# Side-chain requirements of a minibinder against a Chloroflexota ester cyclase

An isoleucine stands out on the helical face of this ester cyclase from Chloroflexota, a nonpolar residue beside a run of lysine, arginine and glutamate side chains. A 76-residue minibinder is modelled against that face. All structures and outcomes here come from computational prediction, and none from laboratory measurement.

Target sequence: MRIETNRAIARYVAEAVWNQGRLDVIDEVFAPGFVNHDPSAHQVRNAKALKRWIERLRIAFPDMHMTIEDLIAEHDRVVVRWKWTGTHTGFYGSIPPSYNAVTLHGVTIERFVEGKIAEAWWSYDGSAMMLQIGAFPVAMEAGR

Starting binder: MEKFTEEELAEIARIKKGLSERRKAAKEADDDEAAARLQNELEVLKARLSGYRKGSLSASYVIESLREEHPEILAQ

Modelled complex:
Amino acid sequence: MRIETNRAIARYVAEAVWNQGRLDVIDEVFAPGFVNHDPSAHQVRNAKALKRWIERLRIAFPDMHMTIEDLIAEHDRVVVRWKWTGTHTGFYGSIPPSYNAVTLHGVTIERFVEGKIAEAWWSYDGSAMMLQIGAFPVAMEAGR
Amino acid sequence: MEKFTEEELAEIARIKKGLSERRKAAKEADDDEAAARLQNELEVLKARLSGYRKGSLSASYVIESLREEHPEILAQ
């Protein structure tokens, strides 16, 4: 029963938040004190930062789409294996549009408390997007 | 559902104007990185207003995020 509810919430977040940009849904389905763990985006630690990050991604990649490839629920955890796609047609911070297509694959583990997302762990190749848009920090390596 | 107050609309207008002026100054100073960053901030502002009109963002989200990100412009 709760496992099916947690799965439904995970699907809803992918569609409403990531695919439609309804960032206020985060306030509805994420627990107070939500903690985010993303080794590739260390600044994205809480719900406010997550909203800003998704917002910035949607500006850079207005056609971005999150596809759930697997959704596995057990106890208080949901594991989401996802594919994210987008075309770089807007500014990403100070990086102007490259018009390159981007595909990322990753896994997110979500911990639920009383039907709300309390904690999330992200695992994906954080440099892959930058490499694909031609903004990989090669200059930083060259400047060593 | 909630609409912007007159004060909030004035703050949004001041932020848009302030960002535009700073971007112009950055371009005149040949600071391409700053100009691009400020262009991105203007696009964020536009996207927030668009999300509000489409019902995907609340008025409170829009004004609170702008106030937090641009306090120096509002202090003028």

Initially, the binder's second helix lies across target Glu55, Arg56, Ile59 and Phe91. The following loop reaches target Leu23, and the third helix presents glutamates to target Lys48, Arg52 and Arg56. Each trial alters the baseline, meaning the best binder so far, and changes carry forward only where stated.

## The second helix

Trial 1 combines Arg37Lys and Arg48Lys. Arg37 grazes target Gly93 and Ser94, while Arg48 forms a salt bridge with target Glu55, near the like-charged Arg52 and Arg56. In the presence of both lysines, predicted binding appears diminished. The binder cannot be placed reliably, suggesting that charge alone does not replace arginine at one or both positions.

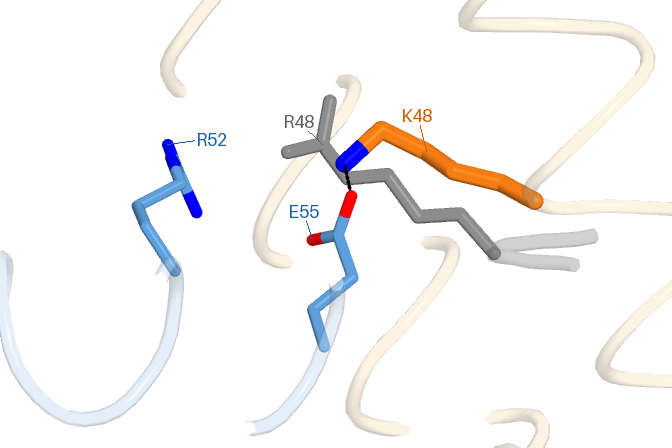
Arg48Lys beside target Arg52 and Glu55, with the old side chain gray, the new one orange and target residues blue. The close-ups each come from a single predicted structure, whose polar contacts are dashed; the discussion ignores those that don't recur across predictions.

Trial 2 pairs Ala36Ser with Arg48Tyr, replacing an alanine resting against target Phe91 and Ser94, and again the partner of target Glu55. Judged against the baseline, the pair confers greatly diminished predicted binding. No dependable pose emerges; the missing bridge or added polarity at 36 could be responsible.

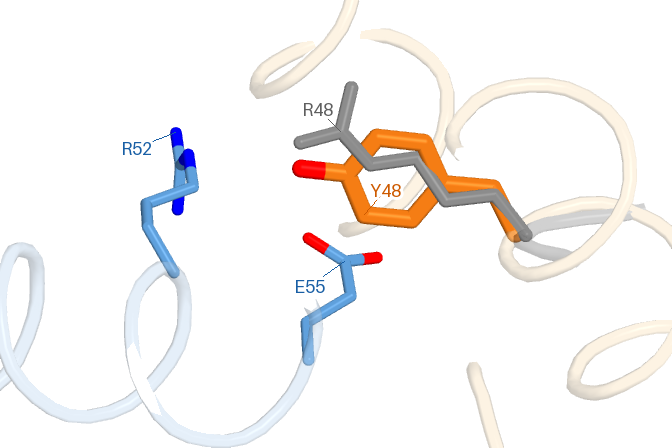
Arg48Tyr, overlaid on the baseline pose, with target Arg52 and Glu55.

Trial 3 introduces Asn40Phe. The asparagine hydrogen-bonds to target Arg56 and the Phe91 backbone, and lies against Phe91 and Gly93. Computed affinity after this change stands above that of the baseline, and Phe40 is kept. The ring retains the packing and adds target Ile59, while binder Glu41 and Val44 lose contact with target Arg56. Covering nonpolar surface plausibly outweighs the lost polar bonds.

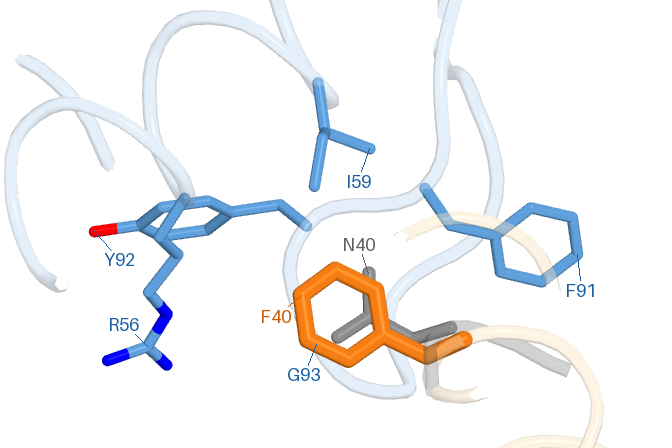
Asn40Phe among target Arg56, Ile59, Phe91, Tyr92 and Gly93.

## The helices over the charged face

Trial 4 makes Ser65Asp in the third helix, where the serine only brushes target Arg52. Seemingly, the variant's predicted affinity is far lower than the baseline's. Its placement is uncertain, and the contacts do not explain why an acid fares poorly near an arginine.

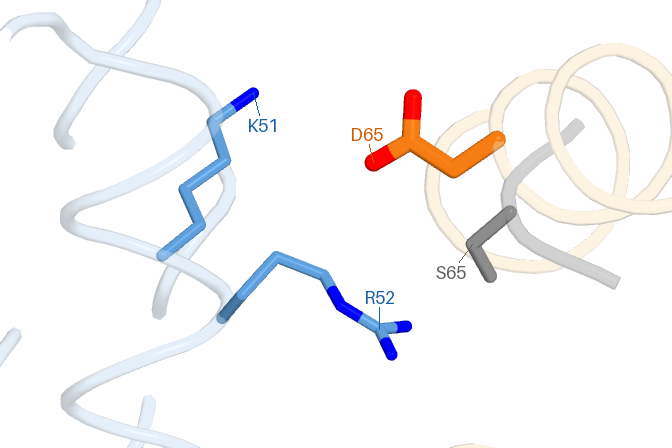
Ser65Asp near target Lys51 and Arg52.

Trial 5 joins Arg48Glu, opposite target Glu55, to Leu57Asp, where the loop's leucine leans on target Leu23. With these changes, modelled binding appears sharply diminished. No reliable pose remains. Repulsion from Glu55 and the loss of a hydrophobic contact are both plausible causes.

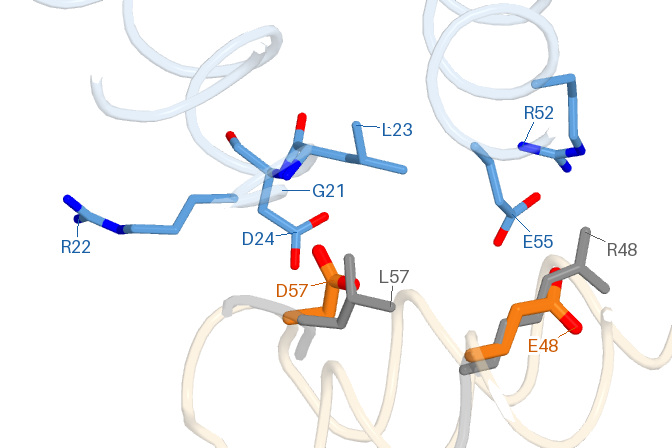
Arg48Glu and Leu57Asp, overlaid on the baseline pose, with target Gly21 to Asp24, Arg52 and Glu55.

Trial 6 introduces Glu43Trp and Ser65Trp, whose predecessors lightly touch target Ile59 and Arg52, respectively. Relative to the baseline, they confer much weaker predicted binding. The complex is poorly defined, perhaps because at least one position lacks room for an indole.

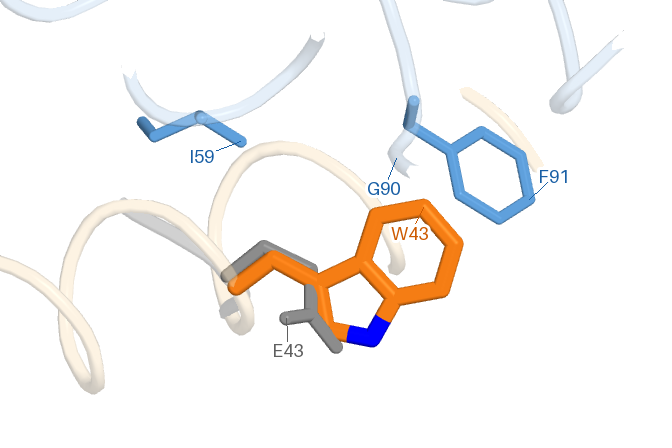
Glu43Trp, overlaid on the baseline pose, with target Ile59, Gly90 and Phe91.

Trial 7 tests Arg48Val alone, removing the side chain that bridges to target Glu55. Expected affinity stands far below that of the baseline. The binder has no trustworthy placement. This isolates Arg48 as important, probably because its length and guanidinium group suit Glu55 despite the nearby target Arg52.

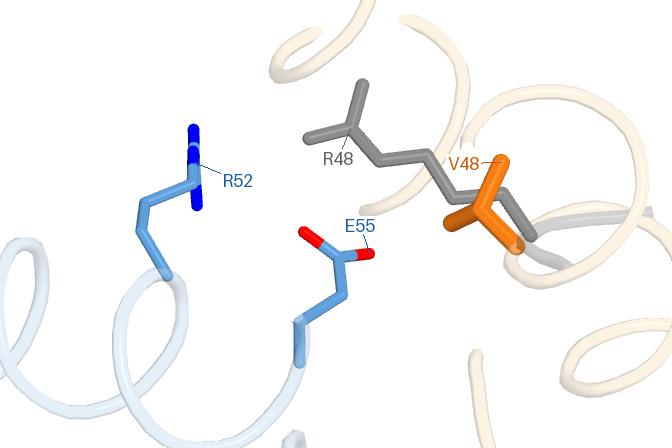
Arg48Val, overlaid on the baseline pose, with target Arg52 and Glu55.

Trial 8 combines Arg48Glu with Glu68Tyr, replacing the partner of target Glu55 and a glutamate bridging to target Lys48 and Arg52. The variant's computed affinity seems much lower than the baseline's. Its pose is unresolved, consistent with losing charge pairing on both helices, although the effects cannot be separated.

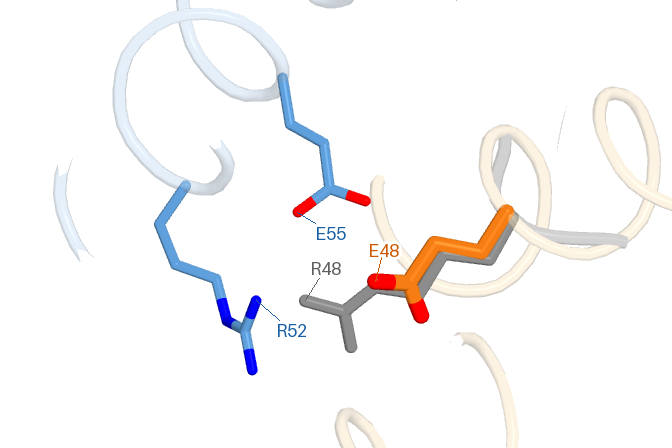
Arg48Glu, overlaid on the baseline pose, with target Arg52 and Glu55.

## The middle of the second helix and the loop

Trial 9 makes Glu43Asp and Ser58Pro. Glu43 skims target Ile59, and Ser58 hydrogen-bonds to target Asp24 through backbone and side chain. In their presence, the new residues appear to enhance predicted binding, and both carry forward.

The pose shifts, setting Asp43 against target Ile59 and Pro58 against target Asp24. Binder Glu41 gains a salt bridge to target Arg52, Leu57 meets target Arg22, Val44 exchanges target Ile59 for Glu55, and Phe40 leaves target Phe91 and Gly93. Proline may stiffen the loop and the shorter acid may fit more closely, but neither is tested alone.

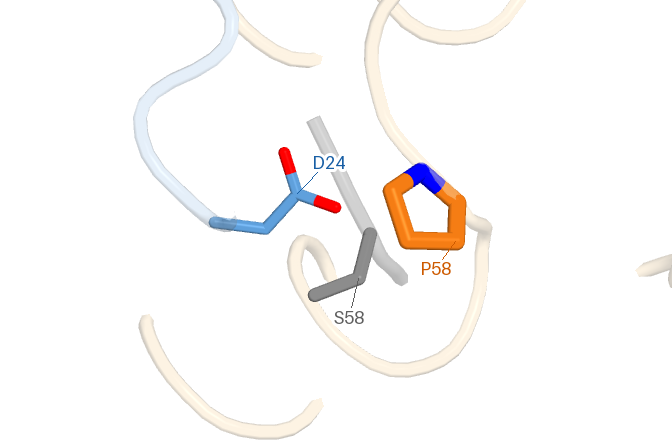
Ser58Pro beside target Asp24.

Trial 10 applies Glu41Gln and Asp43Glu, neutralizing the partner of target Arg52 and lengthening the acid against target Ile59. Predicted affinity afterwards stands far below the baseline's. No convincing pose is found, suggesting that the shifted arrangement depends on the bridge, the shorter acid or both.

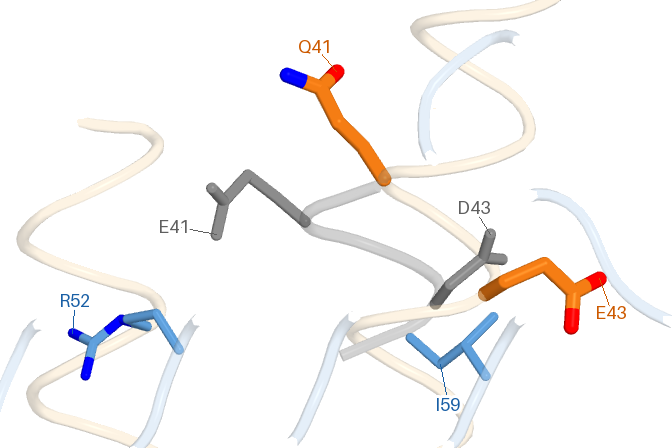
Asp43Glu and Glu41Gln with target Arg52 and Ile59.

Trial 11 introduces Phe40Trp and Ser56Trp. Phe40 now rests against target Arg56 and Ile59, while Ser56 just reaches target Gln20, Arg22 and Asp24. Seemingly, modelled affinity is lower than the baseline's. Trp40 contacts target Arg52 and Arg56 but loses Ile59, Trp56 lies against target Gln20 and Arg22, and Val44 returns from target Glu55 to Ile59. Losing aromatic cover of Ile59 may be costly, although Trp56 could also contribute.

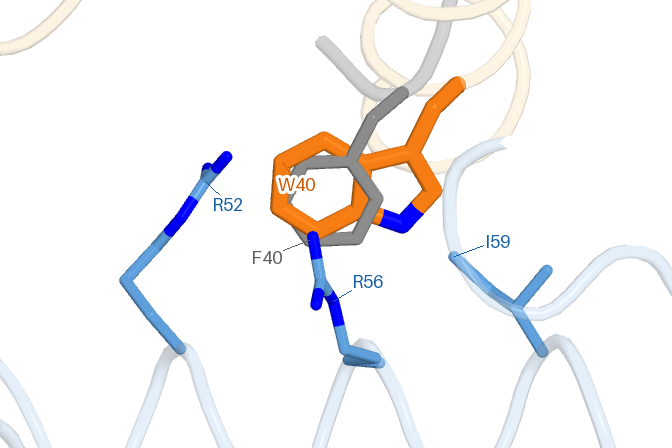
Phe40Trp with target Arg52, Arg56 and Ile59.

## The lysine contact and the interface margins

Trial 12 makes Glu68His, replacing the acid paired with target Lys48. With histidine present, predicted binding appears strongly diminished. The binder is not placed with certainty, probably because a largely neutral imidazole cannot sustain the salt bridge.

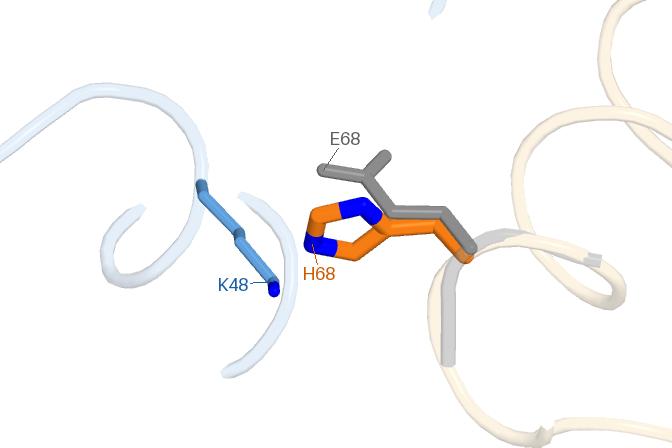
Glu68His, overlaid on the baseline pose, with target Lys48.

Trial 13 pairs Ala36Met, where alanine touches target Ser94, with Glu41Leu, where glutamate bridges to target Arg52. Judged against the baseline, they confer far poorer computed binding. The pose is again indeterminate. As in trial 10, the charge at 41 is lost, but crowding by methionine is another possibility.

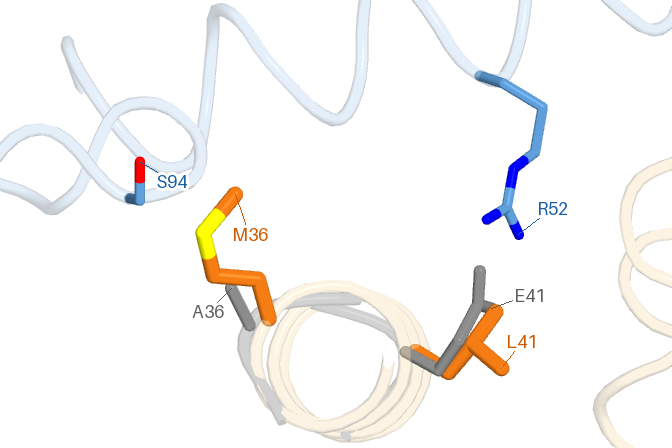
Ala36Met and Glu41Leu, overlaid on the baseline pose, with target Arg52 and Ser94.

Trial 14 applies Glu68Gln to the partner of target Lys48. Expected affinity after this change stands far beneath the baseline's. No secure pose results. Because glutamine nearly matches glutamate in shape, the missing charge is the likely cause.

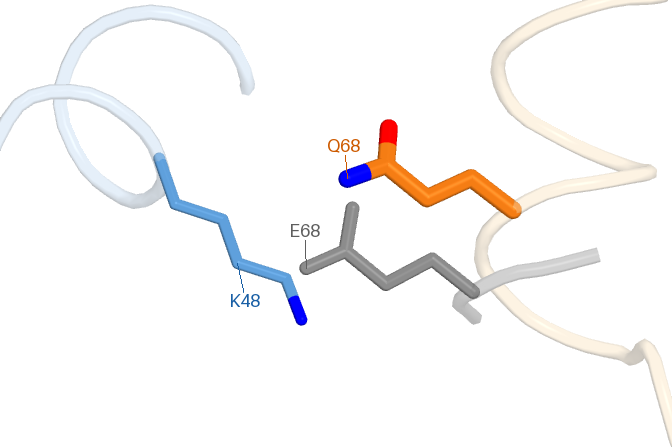
Glu68Gln beside target Lys48.

Trial 15 combines Ser56Thr, in marginal contact with target Gln20, Arg22 and Asp24, and Glu68Asp, at the bridge to target Lys48. The variant's predicted affinity seems higher than the baseline's, and both changes are retained. Thr56 remains marginal and Asp68 keeps the bridge, so the contacts neither explain the gain nor assign it to one change.

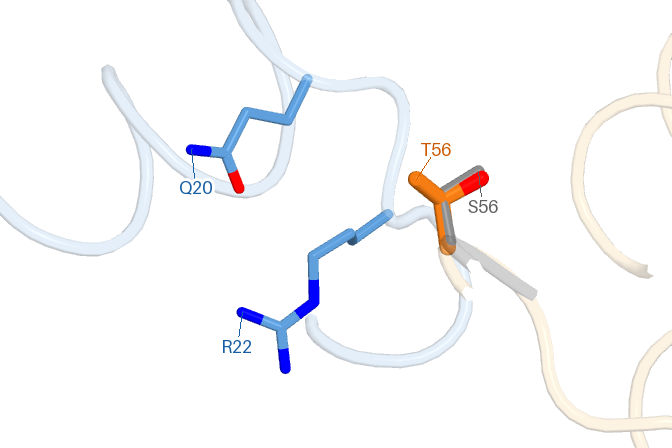
Ser56Thr near target Gln20 and Arg22.

Trial 16 makes Glu8Asp in the first helix and Arg37Phe in the second; neither old residue steadily contacts the target. With both changes, modelled binding appears greatly diminished. The new residues likewise make no lasting contact, yet the pose shifts, suggesting an indirect effect that the contacts leave unexplained.

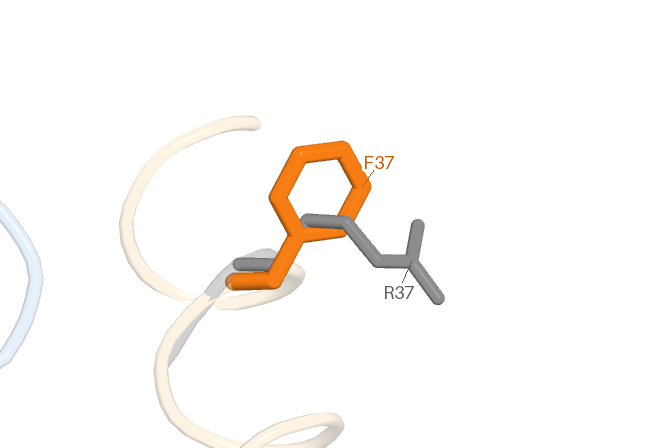
Arg37Phe, with no target residue close enough to draw.

## The interface as a whole

The best design, from trial 15, carries Asn40Phe, Glu43Asp, Ser56Thr, Ser58Pro and Glu68Asp. Its interface is confidently modelled, and its predicted binding is far better than the starting binder's.

Final binder: MEKFTEEELAEIARIKKGLSERRKAAKEADDDEAAARLQFELDVLKARLSGYRKGTLPASYVIESLRDEHPEILAQ

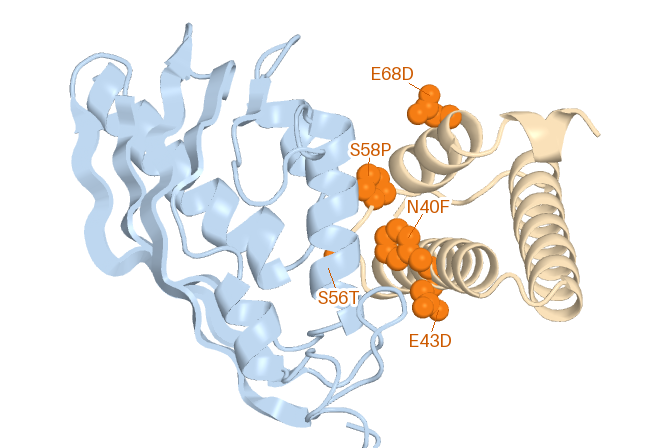
The final complex, with the target pale blue, the binder pale orange and side chains differing from the start as orange spheres.

The predictions favor matched charges around a modest hydrophobic contact. Support is clearest for binder Arg48 opposite target Glu55, an acid at 68 opposite target Lys48, and Phe40 against target Ile59 and Arg56. Binder Glu41 and Glu69 pair with target Arg52, although Glu41 is changed only in combination and Glu69 never.

Asp43 with Pro58, and Thr56 with Asp68, are favored as pairs. Binder Leu57, Pro58 and the untested Tyr61 supply nonpolar and aromatic surface along target Arg22 to Asp24, while the small Ala36 meets target Ser94.

The predictions disfavor replacing Arg48, neutralizing position 68 or placing aspartate at 65. With less certainty, because these changes come in pairs, they also discourage removing the charge at 41, replacing Ala36 or Arg37, putting an acid at 57, or introducing tryptophan at 40, 43, 56 or 65.